Mutating an antibody Fv against a Bacillus helix-turn-helix protein

The target, a helix-turn-helix family protein from Bacillus (possibly one domain of it): MIFTLGQTLNELGITKNKLAVEAKIRHNTISDLVNGDASSIRMDTLQSIIDTLNVFATENGIDKVYGIKDVVKHEKDV

The starting antibody Fv: VH: QITLKESGPTLVKPTQTLTLTCTFSGFSEPLSEMNVSWIRQPPGKALEWLALIIRSGSTDNNPSLKSRLTVTKDTSKNQVVLTMTNMDPVDTATYYCARVKDGFTFDYWGQGTLVTVSS VL: DIQMTQSPSSLSTSVGDRVTITCRASQGISDDLAWYQQKPGKAPKLLIYEASKLQSGVASRFSGSGSGTDFTFTISSLQPEDVATYFCQQYYDFPLTFGQGTKLEIK

Predicted structure:
Amino acid sequence: MIFTLGQTLNELGITKNKLAVEAKIRHNTISDLVNGDASSIRMDTLQSIIDTLNVFATENGIDKVYGIKDVVKHEKDV
Amino acid sequence: QITLKESGPTLVKPTQTLTLTCTFSGFSEPLSEMNVSWIRQPPGKALEWLALIIRSGSTDNNPSLKSRLTVTKDTSKNQVVLTMTNMDPVDTATYYCARVKDGFTFDYWGQGTLVTVSS
Amino acid sequence: DIQMTQSPSSLSTSVGDRVTITCRASQGISDDLAWYQQKPGKAPKLLIYEASKLQSGVASRFSGSGSGTDFTFTISSLQPEDVATYFCQQYYDFPLTFGQGTKLEIK
């Protein structure tokens, strides 16, 4: 598993704290995902993150639909 | 082998517009995939964050300087350009460009260019 | 804006001594803090991120700790090449802000 949330936040130009506040998720949960320290993620947490990323994209005029791969993705060819 | 280099005038008169260019080389990723920031340091004083330009080209400027700053990215030339209007002697500083690491820290910096503002 | 206050403003100590520098944020910033080393006439070098994580290629004598508002940077055994100014940076919220720095000298 590769954690991609950090790159996604940089792409959007938003901080971990801004995501945590808007998604109503603990800062530590976001930090663990960004740093690759998470061993699991709840599906409702994942949905809230993705929904919030898409809100930011709309607000910043970014023409991209964010999905699961923008938080975490599978390594296929390892 | 990764290099960022600031270039531009070293002396500017008050009220003039400063244009600085940051040139990237040796990076394995293209500039189109990078976030870049401008940061300045007045002589003997703390660093001050000026602006961020993200991979899409959208910018976020320090509110204290927002209307004076423009940052653009020219990916074909591997360059990021800072334009700062209405220069004043208090803007005398060493100006740095830096690559933004995930989490908005700065892992590669240019060597800096001193810009002096005086008549 | 989040203000970063460092202590002490300068420090003079001996080779081999343990060095401790503190940084205090004007509000909680979780662990979104970095430490930089800046030698005279040079650009800053990132040493520590996420309050305690060592940047690649940085010597293990450098360490950081803390969370919330109070952070500590430590050099376990001072070396001659560690003479520099050290400063913290918060990245919890924009605008990104830096501490005023601590000038470290050898007696």
């Amino acid at each position: 598993m590769i954690f991609t949330l950090g790159q996604t936040l940089n792409e959007l130009g938003i901080t971990k704290n801004k995501l945590a506040v808007e998604a109503k998720i603990r800062h530590n949960t976001i930090s663990d995902l960004v740093n690759g320290d998470a061993s699991s993620i709840r599906m409702d947490t994942l949905q809230s993150i993705i929904d919030t990323l898409n809100v930011f994209a709309t607000e910043n005029g970014i023409d991209k639909v964010y999905g699961i791969k923008d938080v975490v993705k599978h390594e296929k060819d390892v | 082998q990764i290099t960022l280099k600031e270039s531009g005038p070293t002396l500017v008169k008050p009220t003039q517009t400063l244009t600085l260019t940051c040139t990237f080389s040796g990076f394995s990723e293209p500039l189109s995939e990078m976030n870049v920031s401008w940061i300045r340091q007045p002589p003997g004083k703390a660093l001050e964050w000026l602006a961020l330009i993200i991979r899409s080209g959208s910018t976020d400027n320090n509110p204290s300087l927002k209307s004076r700053l423009t940052v653009t990215k020219d990916t074909s030339k591997n360059q990021v350009v800072l334009t700062m209007t209405n220069m004043d002697p208090v803007d005398t500083a060493t100006y740095y460009c830096a690559r933004v690491k995930d989490g908005f820290t700065f892992d590669y910096w240019g060597q800096g260019t001193l810009v002096t503002v005086s008549s | 804006d989040i203000q970063m206050t460092q202590s002490p403003s300068s420090l003079s100590t001996s080779v081999g001594d343990r060095v401790t520098i503190t940084c205090r944020a004007s509000q909680g910033i979780s662990d979104d803090l970095a430490w930089y080393q800046q030698k005279p006439g040079k650009a800053p070098k990132l040493l520590i991120y996420e309050a305690s994580k060592l940047q690649s290629g940085v010597a293990s004598r450098f360490s950081g700790s803390g969370s919330g508002t109070d952070f500590t940077f430590t050099i376990s055994s001072l070396q001659p090449e560690d003479v520099a100014t050290y400063f913290c940076q918060q990245y919890y919220d924009f605008p990104l802000t830096f501490g005023q720095g601590t000038k470290l000298e050898i007696k």

Numbering is sequential along each chain. Antibody residues carry the label VH or VL, and all others belong to the target. Every structure and binding outcome here was computed, and none was measured.

The site combined helices and the loops beside them. VH met the target's helical Asn10, Glu11 and Leu12 and the loop from Gly13 to Thr15. VL shared Thr15 and covered a polar patch that included Lys16, Asn17, His27 and Asn35. Each variant was built on the best design so far, called the working design, and compared with it.

The first variant combined VL Ser30→Arg in CDR-L1 with VL Phe94→Thr in CDR-L3. The serine had hydrogen-bonded to target His27, and the phenylalanine had rested against Thr15. The prediction was that the pair greatly reduced binding. No reliable bound arrangement emerged, so the contacts could not explain the loss. The starting Fv remained the working design.

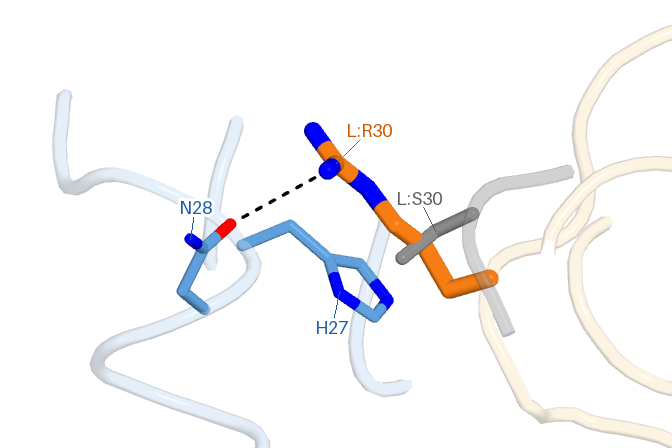
VL Ser30→Arg beside target His27 and Asn28, with the old side chain gray, the new one orange and target residues blue. These views use one predicted model apiece and draw its polar contacts as dashes; the text follows the consensus of the predictions, so the two can differ.

Next came VH Asn35→Gln in CDR-H1 and VH Asp102→Gln in CDR-H3. Both old residues had hydrogen-bonded to target Asn10, and the aspartate had also touched Gly6 and Gln7. Relative to the working design, the modelled interaction became stronger, and both mutations were kept. Neither hydrogen bond survived, but VH Gln35 still touched Asn10, and VH Gln102 lay against Gly6 and Gln7. Elsewhere, VH Ile54 gained contact with Glu11 and VL Asp31 bonded to Ser31, suggesting that the interface had settled into a better overall fit.

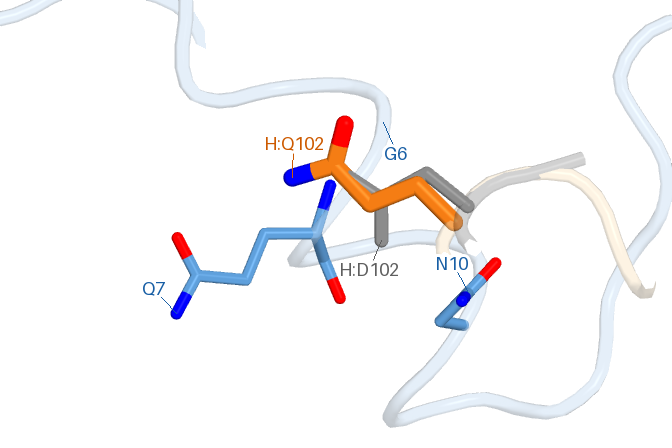
VH Asp102→Gln beside target Gly6, Gln7 and Asn10.

VH Gln35→Phe put an aromatic ring in place of the amide lying against target Asn10. The computed change in binding was a large decrease, and the glutamine stayed. The antibody could not be placed with confidence; perhaps a rigid, bulky ring did not fit where the slimmer amides had.

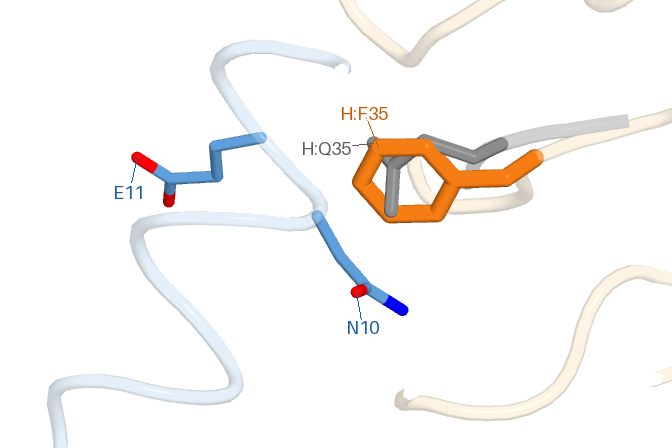
VH Gln35→Phe near target Asn10 and Glu11.

VL Tyr92→Trp was paired with VL Phe94→Thr. The tyrosine had touched target His27 and hydrogen-bonded to Asn17 and, through its backbone, to Thr15, which the phenylalanine also contacted. For this variant, the interface was predicted to bind far worse, and it was dropped. No dependable complex showed which of the CDR-L3 changes was responsible.

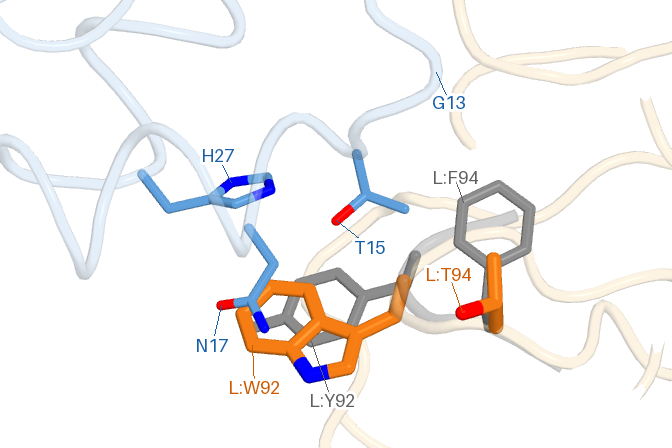
VL Tyr92→Trp and VL Phe94→Thr with target Gly13, Thr15, Asn17 and His27.

VH Gln35→Tyr and VH Gly103→Arg enlarged two neighbours of target Asn10, to which the glycine's backbone had hydrogen-bonded. This variant was expected to bind the target far worse and was set aside. Its placement was uncertain, although crowding seemed plausible, since a ring at VH position 35 had already fared badly alone.

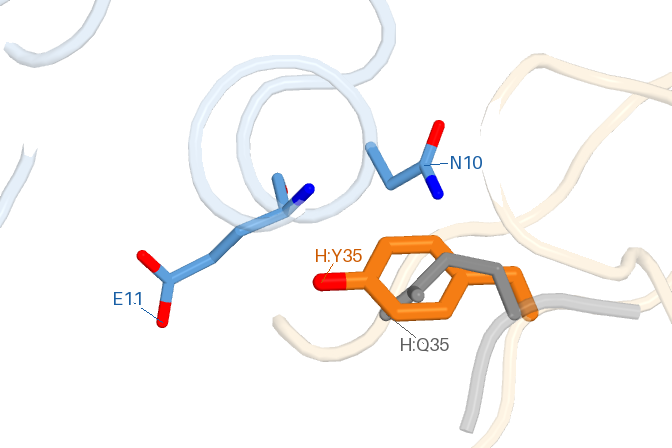
VH Gln35→Tyr beside target Asn10 and Glu11.

VH Gln35→Thr and VH Phe104→Leu made two side chains smaller. Both had touched target Asn10, and the CDR-H3 phenylalanine had also covered Gly13, Ile14 and Thr15. Predicted binding went sharply down against the working design, which was retained. No convincing complex formed. Leucine may have covered the loop less well than a flat ring, but its effect could not be separated from the threonine's.

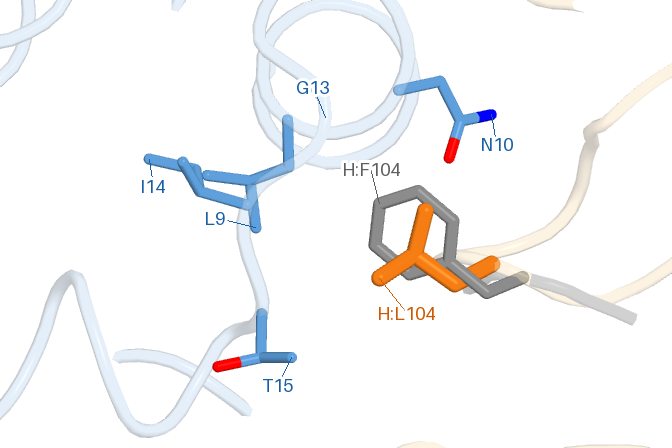
VH Phe104→Leu with target Asn10, Gly13, Ile14 and Thr15.

VL Phe94→Arg exchanged the ring on target Thr15 for a long, positively charged side chain. The prediction called for greatly reduced binding, so the phenylalanine stayed. With no trustworthy structure to inspect, one possible reason was that arginine's broad guanidinium group fitted poorly against the target loop.

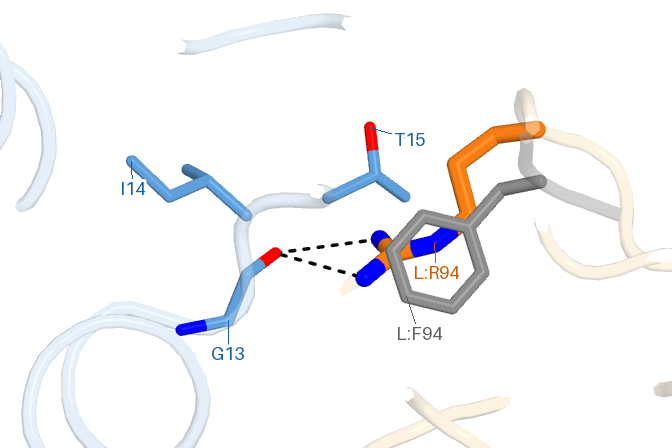
VL Phe94→Arg beside target Gly13, Ile14 and Thr15.

VH Gly103→Ile added a branched hydrophobic side chain where the backbone had bonded to target Asn10. Relative to the working design, the modelled interaction was neither stronger nor weaker, and glycine was retained. The isoleucine reached Gly6, Leu9, Lys16 and Val34, but the backbone bond disappeared, as did the bond from VL Asp31 to Ser31 and the packing of VL Glu50 against target Asn35. The gains apparently only offset the losses.

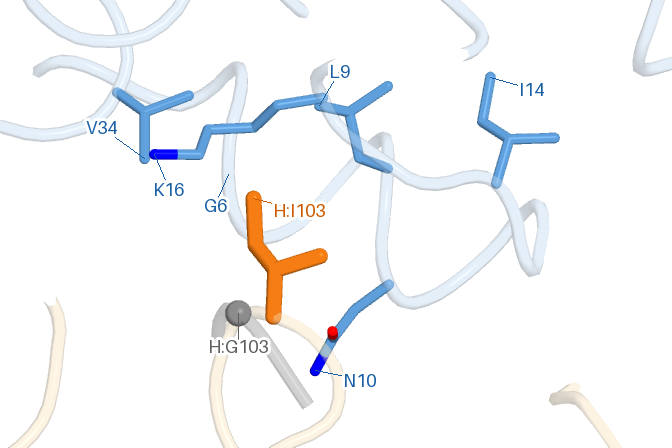
VH Gly103→Ile among target Gly6, Leu9, Asn10, Lys16 and Val34.

VH Lys101→Phe and VH Phe104→Tyr both altered CDR-H3. The lysine's backbone had hydrogen-bonded to target Asn10, while the phenylalanine had lain across Asn10 and the Gly13 to Thr15 loop. The computed effect on binding was a large decrease, and neither was kept. The binding mode was unresolved, leaving the new ring and the added hydroxyl both as possible causes.

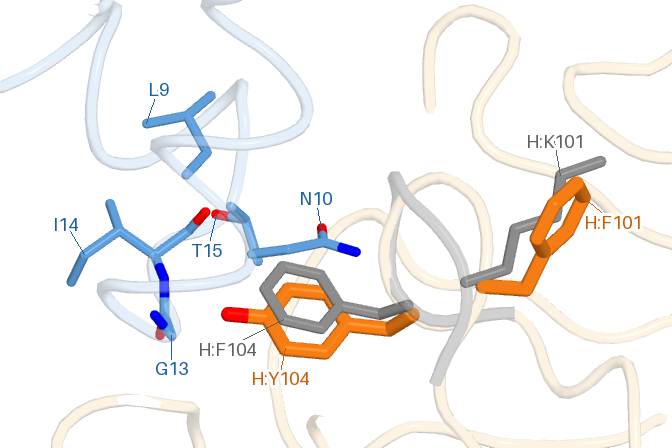
VH Phe104→Tyr and VH Lys101→Phe laid onto the earlier design's pose, near target Asn10 and Gly13 to Thr15.

VH Lys101→Ser was combined with VL Phe94→Lys, changing a residue whose backbone bonded to target Asn10 and the ring that rested on Thr15. The resulting interface was predicted to bind better, and this became the working design. VH Ser101 preserved the backbone bond, and VH Gln35 gained contact with Glu11. VL Lys94 still touched Thr15 and added a hydrogen bond to the backbone of Gly13. Its flexible chain and compact amine may have reached that carbonyl in a way arginine could not, though the gain belonged to the pair.

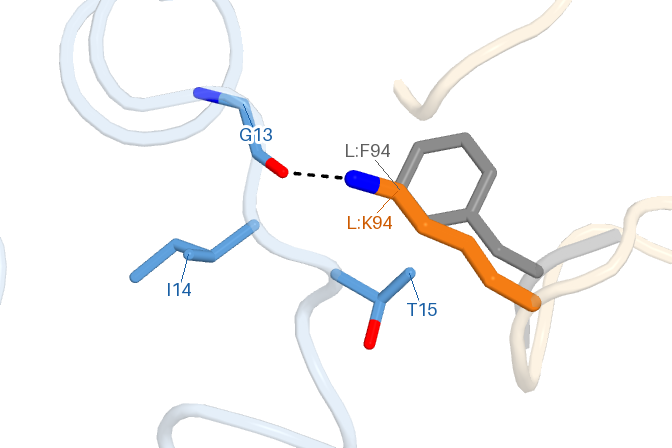
VL Phe94→Lys beside target Gly13, Ile14 and Thr15.

VH Gln35→Asp and VH Ser101→Glu introduced acids where the glutamine had touched target Asn10 and Glu11 and the serine had bonded to Asn10. The variant was expected to bind the target far worse and was discarded. It gave no reliable contacts, but repulsion from the negatively charged Glu11 was a reasonable guess.

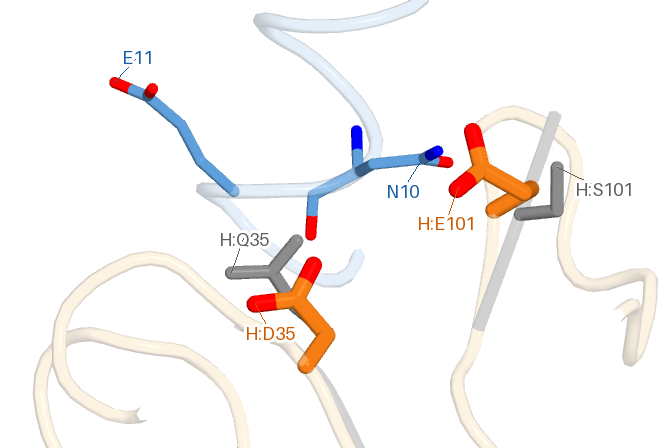
VH Gln35→Asp and VH Ser101→Glu laid onto the earlier design's pose, near target Asn10 and Glu11.

VL Ser30→Thr and VL Asp93→Asn changed residues that had hydrogen-bonded to target His27 and Asn17, respectively. Predicted binding fell far below that of the working design, which stood. No clear bound structure emerged to explain why. Both mutations were chemically conservative, so this polar patch may have been sensitive to an extra methyl group, a lost charge or both.

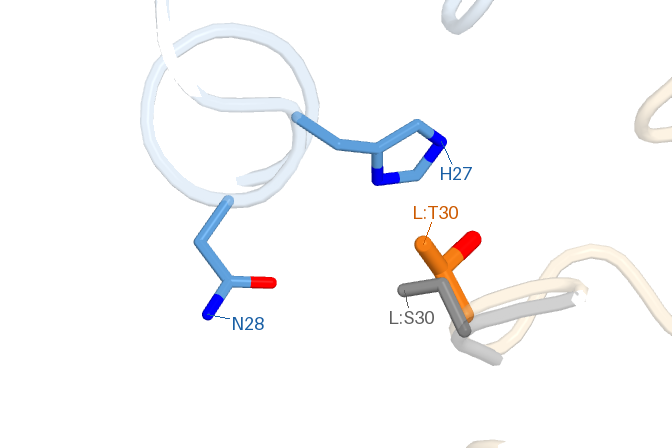
VL Ser30→Thr laid onto the earlier design's pose, near target His27 and Asn28.

VL Asp31→Thr replaced a CDR-L1 acid that by then only grazed target Lys16 and Ser31. The prediction was enhanced binding, and the mutation was carried forward. The threonine made no consistent target contact, and VH Ser56 lost its contact with Ile62, so the contacts did not explain the gain. Removing a largely unpaired charge near the acidic VL Asp32 and VL Glu50 might have helped.

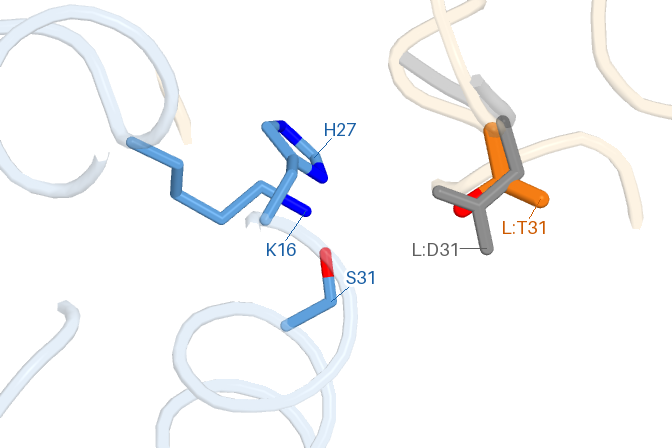
VL Asp31→Thr with target Lys16, His27 and Ser31.

VH Phe104→Thr came with VL Asp32→Trp. The phenylalanine had covered target Gly13 to Thr15, and the aspartate had formed a salt bridge with Lys16 and a hydrogen bond with His27. Compared with the working design, the modelled interaction was much weaker, and both were rejected. The antibody found no well-defined position, plausibly because it had given up loop packing and a charge pair together.

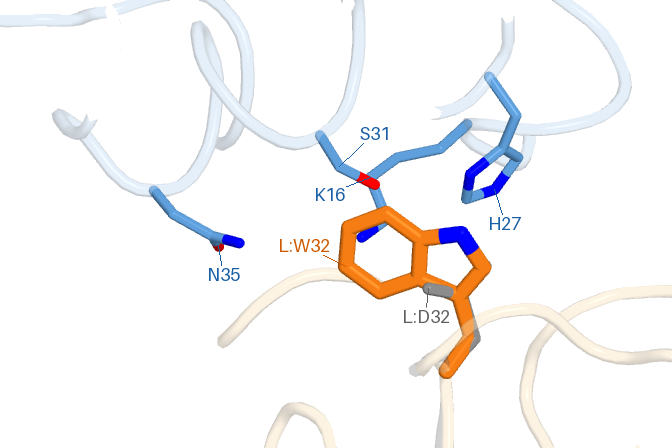
VL Asp32→Trp laid onto the earlier design's pose, near target Lys16, His27, Ser31 and Asn35.

VH Gln35→Leu was tried with VL Tyr91→Glu. The glutamine had contacted target Asn10 and Glu11, whereas the CDR-L3 tyrosine had only brushed Thr15. The computed change in binding was a decrease, and the pair was dropped. VH Leu35 retained only Asn10, VL Glu91 hardly reached Thr15 and Lys16, and VH Ile54 lost Glu11 and Leu12. The VH hold on the helix seemed to loosen, with no new salt bridge to compensate.

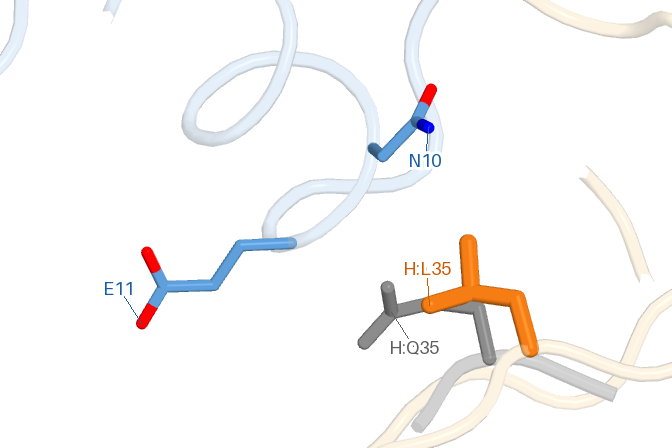
VH Gln35→Leu beside target Asn10 and Glu11.

VH Ile54→Thr and VH Arg55→Gly trimmed side chains in CDR-H2. The isoleucine had sat against target Glu11 and Leu12, and the arginine had formed a salt bridge with Glu11. This interface was predicted to bind far worse and was not adopted. VH Thr54 merely skimmed Asn10 to Gly13, VH Gly55 made no lasting contact, and VH Gln35 lost Glu11. Renewed contact between VL Lys94 and Thr15 apparently could not replace the missing packing and salt bridge.

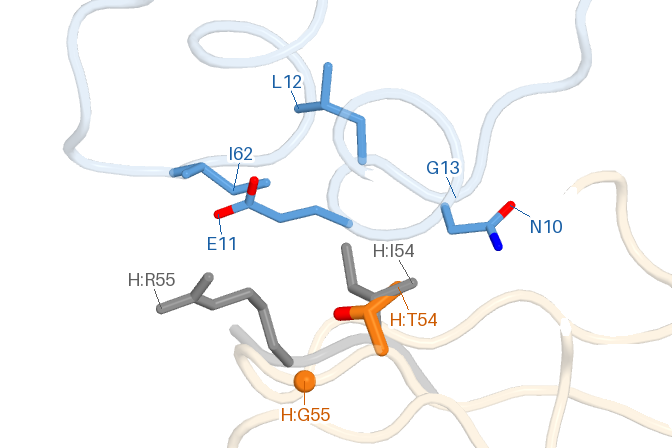
VH Ile54→Thr and VH Arg55→Gly with target Asn10 to Gly13 and Ile62.

VL Ser30→Arg was then made alone, replacing the hydroxyl side chain that bonded to target His27. The variant was expected to bind the target worse, so serine stayed. Arginine still leaned on His27 but made no hydrogen bond, and VL Tyr92 lost its backbone bond to Thr15. The small, unbranched serine probably suited the spacing better.

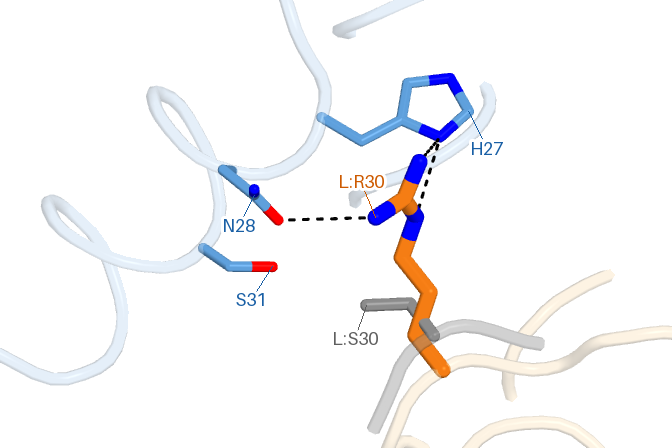
VL Ser30→Arg beside target His27, Asn28 and Ser31.

VL Lys94→Thr shortened the side chain that had bonded to the backbone of target Gly13. Predicted binding dropped steeply against the working design, and lysine was retained. Threonine made no stable target contact, VH Gln35 and VH Ile54 both lost Glu11, and VL Ser30 lost its bond to His27. Threonine was probably too short to engage the loop, which may also have hurt the earlier pairs containing it.

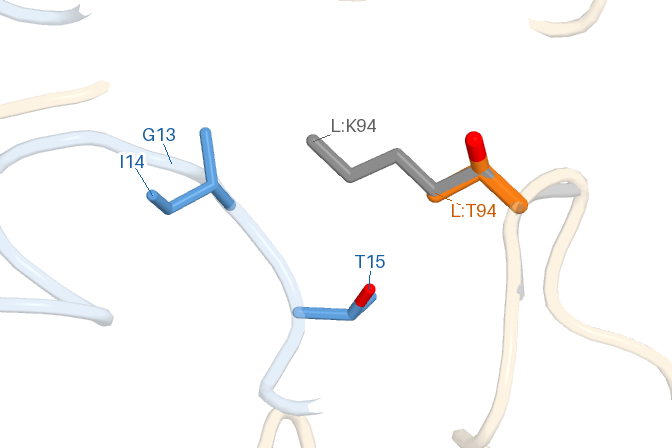
VL Lys94→Thr beside target Gly13, Ile14 and Thr15.

The best design overall carried VH Asn35→Gln, VH Lys101→Ser, VH Asp102→Gln, VL Asp31→Thr and VL Phe94→Lys. It was predicted to bind far better than the starting Fv, with moderate confidence in its modelled interface.

Its sequence: VH: QITLKESGPTLVKPTQTLTLTCTFSGFSEPLSEMQVSWIRQPPGKALEWLALIIRSGSTDNNPSLKSRLTVTKDTSKNQVVLTMTNMDPVDTATYYCARVSQGFTFDYWGQGTLVTVSS VL: DIQMTQSPSSLSTSVGDRVTITCRASQGISTDLAWYQQKPGKAPKLLIYEASKLQSGVASRFSGSGSGTDFTFTISSLQPEDVATYFCQQYYDKPLTFGQGTKLEIK

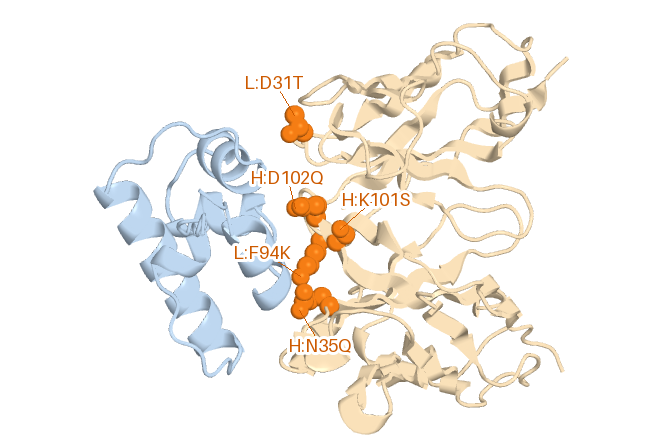
The whole final complex, with the target pale blue, the antibody pale orange and side chains that differ from the start as orange spheres.

Along the target's Asn10 to Leu12 helix, the predictions favored glutamine at VH 35, a hydrophobic side chain at VH 54, arginine at VH 55 to pair with Glu11, and a backbone hydrogen bond from VH 101, where a small serine sufficed. Over the Gly13 to Thr15 loop, they favored the flat ring of VH Phe104 and a lysine at VL 94 reaching the target's backbone. On the polar patch, the preferred design held Lys16 with the acids VL Asp32 and VL Glu50, met His27 with the small hydroxyl of VL Ser30, and engaged Thr15, Asn17 and His27 with VL Tyr92. Neutral threonine was preferred to aspartate at the peripheral VL 31.

The clearest things to avoid, each tested alone, were phenylalanine at VH 35, arginine at VL 30, and arginine or threonine at VL 94. The predictions also went against adding acids near Glu11, trimming CDR-H2, and replacing VH Phe104, VL Asp32 or VL Tyr92, although that evidence came only from paired mutations. Extra hydrophobic bulk at VH 103 brought no predicted gain, suggesting that a new contact has to be weighed against those it displaces.